Student: The target is an archaeal nickel-responsive regulator: MVVISVSLSAQELKEFEEVANRAGFSSRSDAVRDALSRFVSANSWASGMEGRVSCVVSIIYADRKKHHVHEVVHQYADIVHSSMHTHLEHRCVEQIVLDGDAEEVRKLLVELSAHKDVRITMSMF

The starting nanobody, numbered sequentially along its chain, is: QVQLVESGGGMVQPGGSLRLSCAASGFTFSRYLMSWVRRAPGKGPEWVSDINTNGGYKWYADSVKGRFTISRDNAKNTLYLQMNSLKPEDTALYYCARRARGKRGGFDHWGQGTQVTVSS

Structure prediction before any mutation:
């Protein structure tokens, strides 16, 4: 077992403890362990990719982000095989077929996920 | 042998329209991103527009956005550029270009170009 320390503002701690209590965690450590596990899982989709990969990425984002998302996708146009775009209410929903080197796929997905209002899911072929 | 043959250029007055075509042969057209690039007199090449394999993404240079429309017909192996509201600044030799698959930012083939001249 390894012990780590983190620094939080009073507001960050208050918000964390309120959420942890609503979610039913019995201890601060249990809530943190769950949060770390979810963080690792959410970010592990890139770690197993090697060589040439093909995948489908679904992204959901607010209309106001469209220009920025499309600029990012354009930087990786060489691995974008095909795409579909649907608009629902004030959100864009896109499915993008990627086919190319795993490193480039990983870079695109990381860059898209850096935008807090962009939701991403991925399916490998 | 990869061939890209542009057509549809000509002289037009400001505010006019032209439709450029690019006939592709010698490769599986539907598997490639395609581009239009132009070269104005005395200037270097300027990227105009890209389209992905199925037309789901289209990208435009700011200078042509809202006026030009890229499209493709994969059944006819043909790339198009519809140019509306033409300005003297659009005068250039227009090239159809194929982007290399699996490479970043490269063009591996293009045609001889078709001249567009916009003047009063």
């Amino acid at each position: 077992m390894v012990v780590i320390s983190v620094s939080l503002s009073a507001q960050e701690l208050k918000e964390f403890e309120e959420v942890a209590n609503r979610a039913g965690f019995s201890s601060r450590s249990d809530a943190v362990r769950d949060a770390l596990s979810r963080f690792v899982s959410a970010n592990s989709w890139a770690s197993g990719m090697e060589g040439r990969v093909s995948c489908v990425v679904s992204i959901i984002y607010a209309d106001r982000k469209k220009h920025h998302v499309h600029e990012v996708v354009h930087q990786y146009a060489d691995i974008v095989h095909s795409s579909m775009h649907t608009h629902l209410e004030h959100r864009c929903v896109e499915q993008i077929v990627l086919d190319g080197d795993a490193e480039e796929v990983r870079k695109l997905l990381v860059e898209l996920s850096a935008h807090k209002d962009v939701r991403i899911t991925m399916s490998m072929f | 042998q990869v061939q890209l043959v542009e057509s549809g250029g000509g002289m037009v007055q400001p505010g006019g329209s032209l439709r450029l075509s690019c006939a592709a042969s010698g490769f599986t057209f539907s598997r490639y991103l395609m581009s239009w690039v132009r070269r104005a007199p005395g200037k270097g090449p300027e990227w105009v527009s890209d389209i992905n394999t199925n037309g789901g993404y289209k990208w435009y240079a700011d200078s042509v956005k809202g006026r030009f429309t890229i499209s493709r017909d994969n059944a006819k192996n043909t790339l198009y550029l519809q140019m509306n509201s033409l300005k003297p600044e659009d005068t250039a030799l227009y090239y159809c270009a194929r982007r290399a698959r699996g490479k970043r930012g490269g063009f591996d083939h293009w045609g001889q170009g078709t001249q567009v001249t916009v003047s009063s």

Tutor: Every structure and binding outcome here is a computational prediction, not an assay result.

Student: Binder Y57, in CDR2, lies against target H70, V73, V80, S83 and I96 and hydrogen-bonds to E94. Binder R104, in CDR3, contacts target Q75, Y76 and D78 and salt-bridges target E104. Would Y57R with R104S tighten or loosen the grip?

Tutor: Loosen it, by prediction. No reliable bound arrangement emerges. Losing either the aromatic packing or the salt bridge could be responsible.

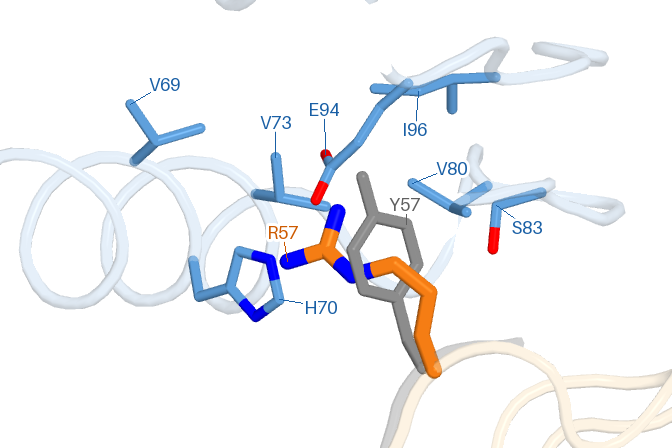
Y57R overlaid on the earlier pose, with the old side chain gray, the new one orange and target residues, including V73 and E94, blue. Each close-up shows one of several predicted models, with close polar atoms joined by dashes; a bond that most other predictions lack is treated as absent in the text.

Student: Does Y57R with G102S, at a CDR3 glycine grazing target D78, give the target a stronger partner?

Tutor: No, a weaker one is predicted, again with uncertain placement. The shared Y57R is the natural suspect, though neither variant isolates it.

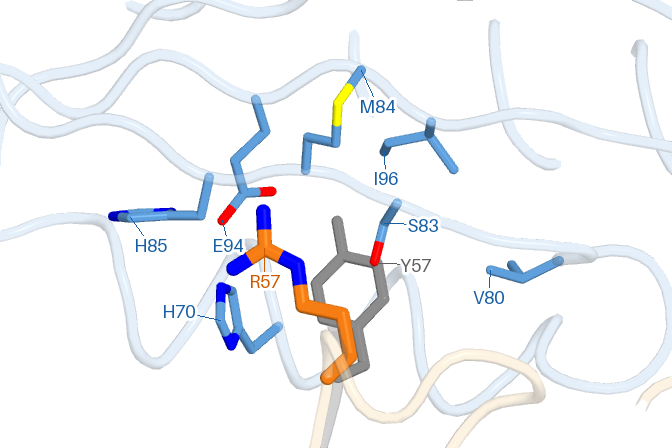
Y57R overlaid on the earlier pose near target H70, H85 and E94.

Student: Binder K103, in CDR3, only brushes target D78. True or false: K103R changes binding very little.

Tutor: False; predicted binding deteriorates, and the binder's position becomes uncertain. That faint contact doesn't explain why.

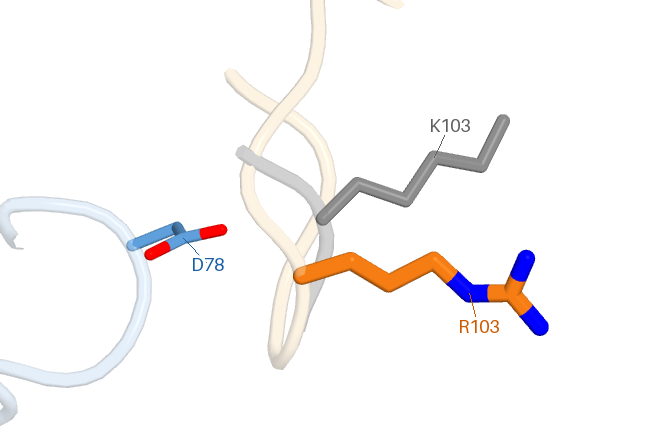
K103R beside target D78.

Student: Binder L33, in CDR1, rests on target A77, and binder T53, in CDR2, touches target H81 and hydrogen-bonds to its backbone. L33D with T53N: keep or toss?

Tutor: Toss; modelled binding worsens, with no convincing fit. A charge against nonpolar A77 is plausibly costly, but T53N may contribute.

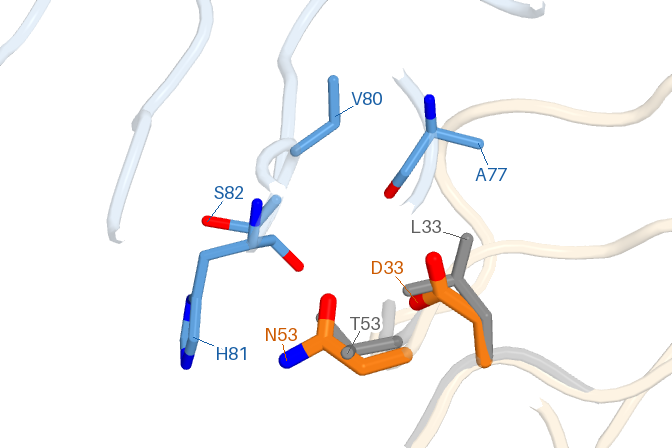
L33D and T53N overlaid on the earlier pose near target A77 and H81.

Student: Binder N54, in CDR2, touches target S82 and hydrogen-bonds to the S83 backbone, while binder G106, in CDR3, skims target D78. Is N54D with G106A neutral?

Tutor: No, it's predicted to be beneficial, and becomes the baseline. D54 keeps the asparagine's contacts, and A106 makes no lasting ones. Binder T53 stops packing against target H81, and binder G105 loses its backbone bond to target D78, so the contacts don't account for the gain.

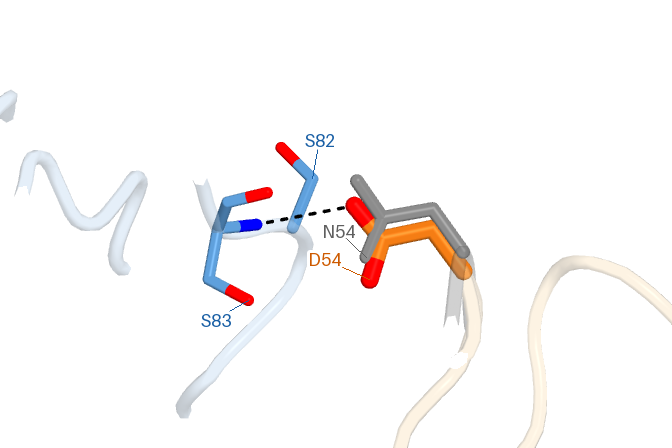
N54D beside target S82 and S83.

Student: On this baseline, would you expect K103R, where the lysine still grazes target D78, to loosen the hold?

Tutor: No, the computed hold is about unchanged, so lysine stays. Arginine offers the same charge and the same marginal contact.

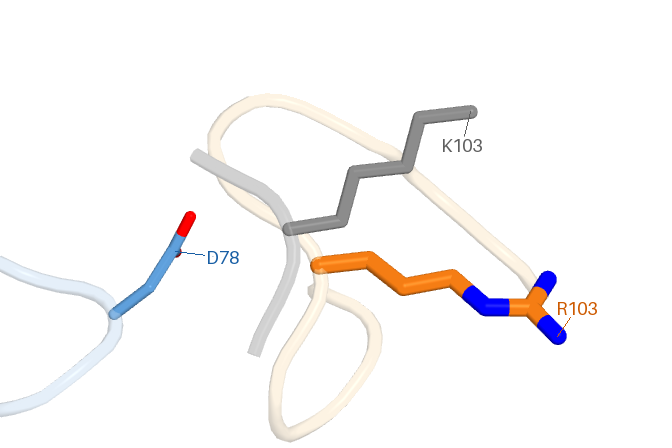
K103R near target D78.

Student: Binder Y57 still covers the patch around target V73, V80 and E94, and binder R101, in CDR3, sits near the like charge of target R52. Would Y57D with R101K tighten or loosen the grip?

Tutor: Loosen it greatly, the prediction says, leaving no dependable placement. Aspartate removes the ring and probably repels E94, while lysine keeps the positive charge that faced R52.

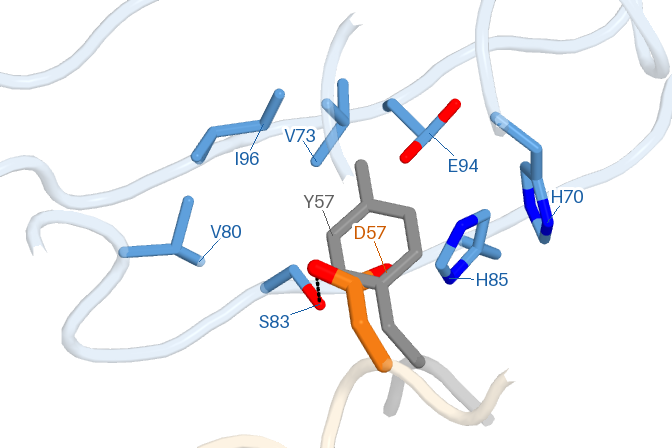
Y57D among target V73, V80, E94 and I96.

Student: Binder G56, in CDR2, lightly touches target S83. Does G56H with Y57N, replacing that same tyrosine, make a stronger partner?

Tutor: No, a far weaker one is expected, with no clear way of docking. Asparagine likely cannot cover the tyrosine's patch, and histidine may add crowding.

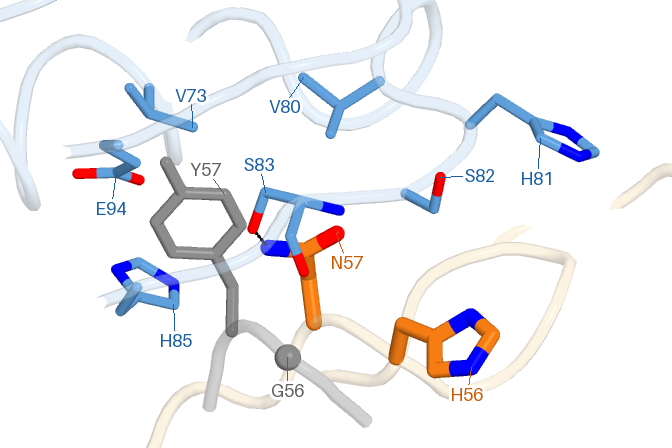
G56H and Y57N near target V80, S83 and E94.

Student: Binder L33 rests on target A77, and binder R104 contacts target Q75 and Y76 and pairs with target E104. True or false: L33V with R104K changes binding very little.

Tutor: False; predicted binding improves, and both join the baseline. V33 still meets A77, K104 merely brushes Q75, and binder T53 gains a hydrogen bond to the target V80 backbone. The salt bridge appears dispensable, though neither substitution can be credited alone.

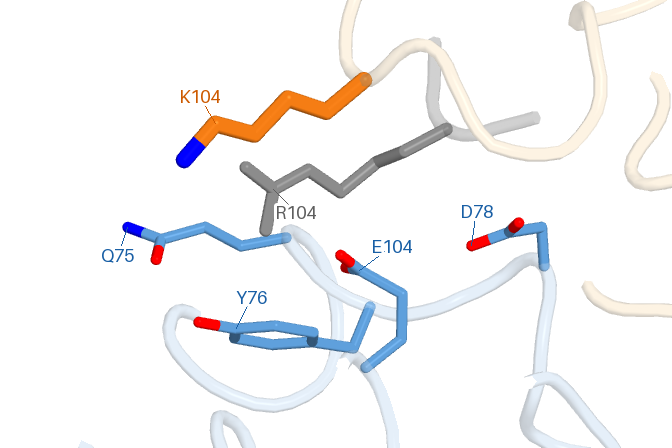
R104K near target Q75, Y76 and E104.

Student: Binder V33 now sits against target A77. V33W: keep or toss?

Tutor: Toss; computed binding worsens sharply, and no credible complex forms. A space that accepts leucine or valine is probably too tight for tryptophan.

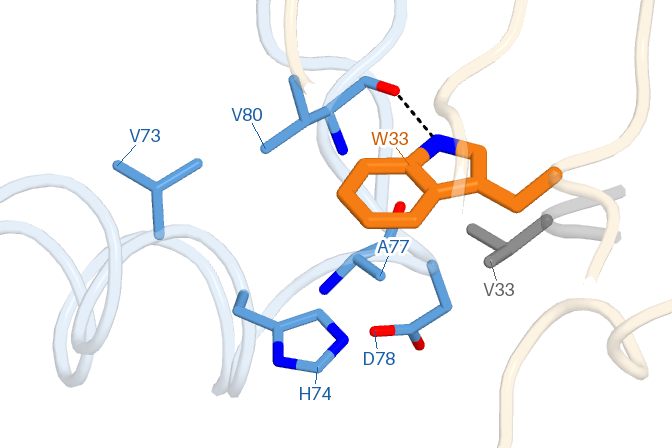
V33W near target H74, A77 and D78.

Student: Binder D54 touches target H81 and S82 and bonds to the S83 backbone, while binder G56 grazes S83. Is D54L with G56T neutral?

Tutor: Yes, roughly neutral in the model, so the baseline stands. L54 keeps only the H81 contact, but T56 bonds to the H81 backbone and touches S82. Binder K103 gains contacts, including a salt bridge to target E111, while binder T53 loses its V80 bond. Gains and losses may cancel.

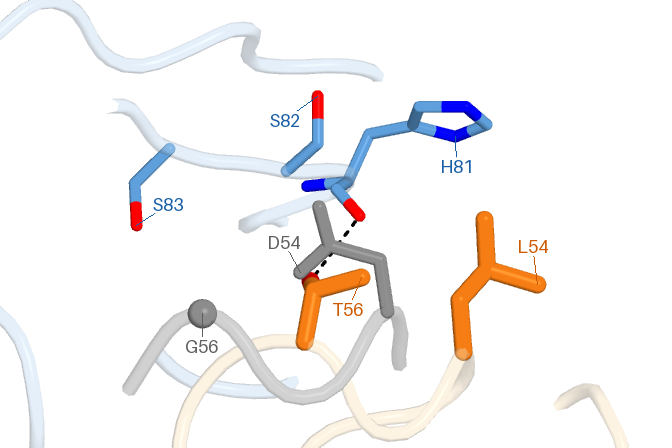
D54L and G56T beside target H81, S82 and S83.

Student: Binder N52, in CDR2, hydrogen-bonds to the target V80 backbone. Would you expect N52T to loosen the hold?

Tutor: No, it's predicted to tighten it, and is carried forward. T52 trades that bond for packing against V80, and binder W59 stops packing against target H70. Threonine's methyl group may suit the nonpolar valine better than an amide does.

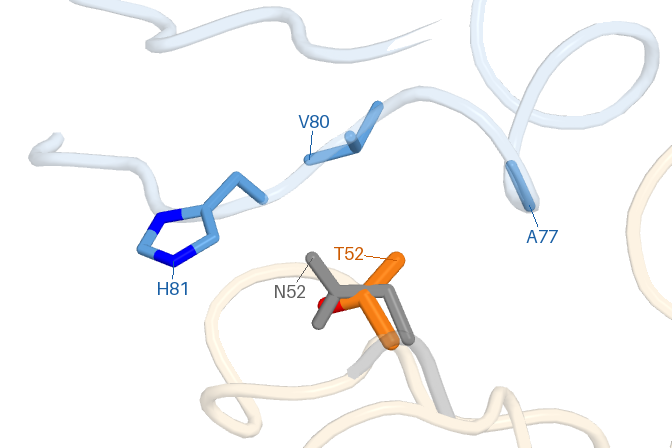
N52T near target A77, V80 and H81.

Student: Binder Y57 spans target H70 and V73 on a helix, V80 in a loop, and S83, E94 and I96 on strands. Would Y57V tighten or loosen the grip?

Tutor: Loosen it, by prediction. V57 reaches only target V80, S82 and S83, the binder shifts, and its T53 loses both bonds to the target backbone. Valine seems too short to bridge helix and strands.

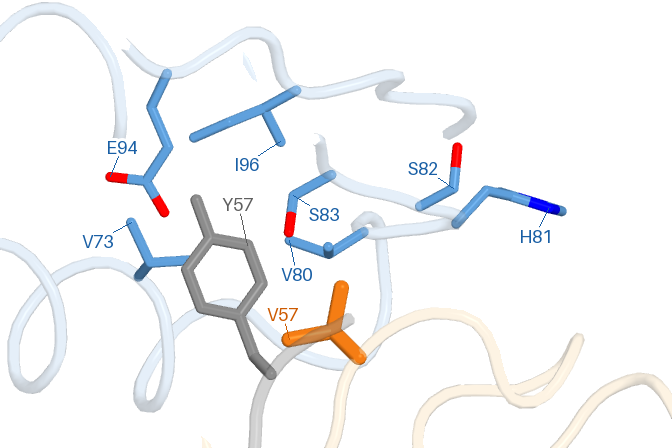
Y57V among target V73, V80, S83 and E94.

Student: Binder G56 scarcely meets target S83. Does G56N make a stronger partner?

Tutor: No, a weaker one is predicted, despite a new hydrogen bond to the S83 backbone. The contacts don't explain this, and glycine isn't strictly required, since threonine is tolerated alongside D54L.

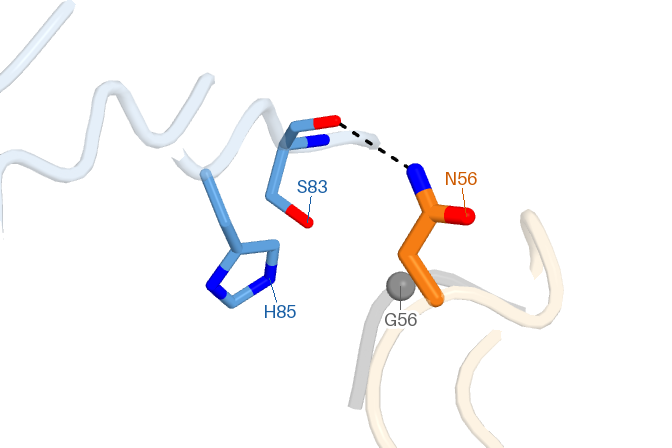
G56N beside target S83 and H85.

Student: True or false: Y57I, replacing the ring that spans target H70 to I96 and bonds to E94, changes binding very little.

Tutor: False; modelled binding deteriorates. I57 touches only target V80 and S83, and binder T53 and D54 each lose a bond to the target backbone. Hydrophobicity alone apparently cannot replace tyrosine's reach and hydroxyl.

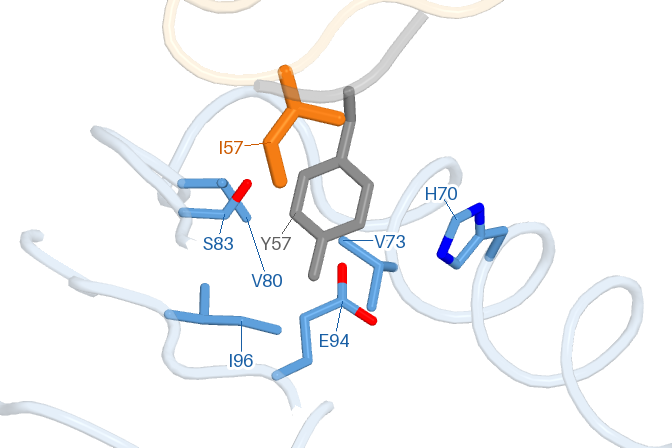
Y57I among target H70, V80, S83 and E94.

Student: Binder K103 still skims target D78. K103R on the present baseline: keep or toss?

Tutor: Either. Predicted binding is essentially unaffected, and lysine stays. R103 likewise skims D78, and binder V33 gains a contact with that residue to no evident benefit.

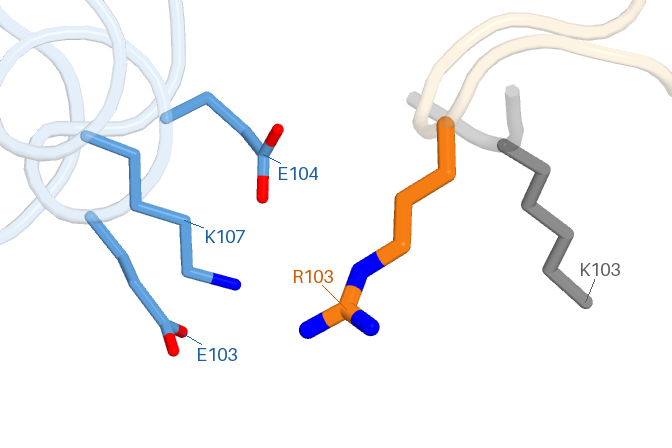
K103R with target E103, E104 and K107.

Student: Binder T53 hydrogen-bonds to the backbone of target V80 and H81. Is T53G neutral?

Tutor: No, it's computed to be beneficial, and enters the baseline. G53 only grazes V80, but binder R31 gains a salt bridge to target D99, and binder V33 and D50 gain packing against target D78 and H74, respectively. Removing the side chain may let its neighbours settle closer.

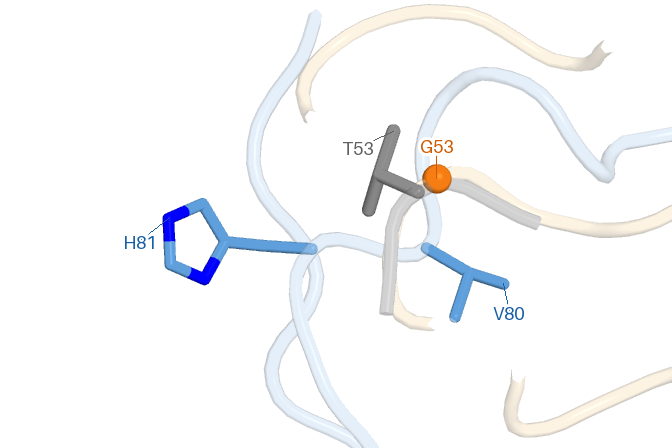
T53G beside target V80 and H81.

Student: Binder V33 touches target A77 and D78, and binder T52 touches target A77 and V80. Would you expect V33A with T52N to loosen the hold?

Tutor: Yes, the predicted hold loosens greatly. A33 loses D78, and N52 loses A77 while bonding to the V80 backbone. Other hydrogen bonds appear, but binder D54 loses one to target S83, and binder G56 and Y57 lose their contacts with target H85. Thinner packing around A77 may be the cause, though the two substitutions can't be separated.

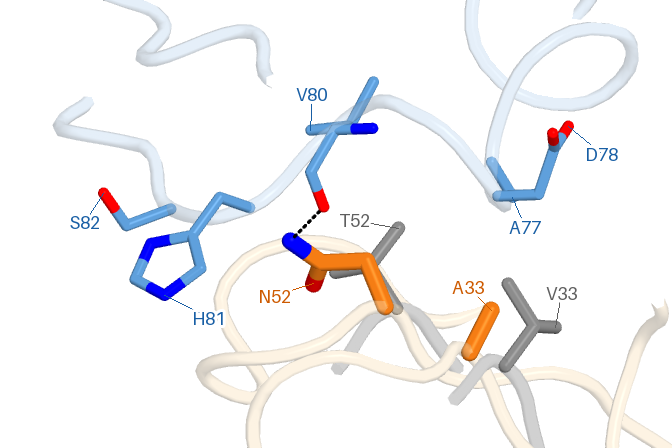
V33A and T52N near target A77, D78 and V80.

Student: Which design comes out best overall?

Tutor: The one carrying L33V, N52T, T53G, N54D, R104K and G106A. It has a confidently modelled interface and is predicted to bind far better than the start: QVQLVESGGGMVQPGGSLRLSCAASGFTFSRYVMSWVRRAPGKGPEWVSDITGDGGYKWYADSVKGRFTISRDNAKNTLYLQMNSLKPEDTALYYCARRARGKKGAFDHWGQGTQVTVSS

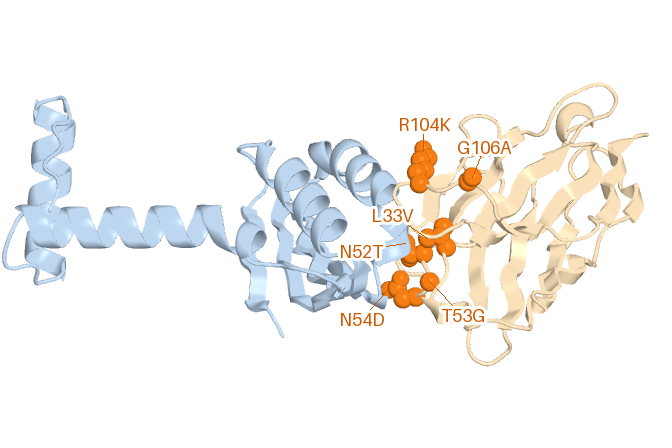
The final complex, with the target pale blue, the binder pale orange and side chains that differ from the start as orange spheres.

Student: What does this target want from a binder?

Tutor: The predictions favor an interface centred on CDR2, with tyrosine at binder position 57 bridging the target's helix and strands and bonding to E94. Binder framework residues W47, D50 and W59 hold the helix around target H74, though no variant tests them.

They also favor a medium aliphatic side chain at binder 33 against target A77, threonine at 52 against target V80, and glycine at 53. Aspartate at binder 54 bonds to target S83, although leucine does about as well when paired with threonine at 56. In CDR3, arginine at 103 offers no advantage, and the salt bridge from 104 seems unnecessary.

They disfavor replacing binder Y57, even with a branched hydrophobic residue, and putting tryptophan at 33 or asparagine at 56. Aspartate and alanine at 33 also look risky, though each appears only alongside another substitution.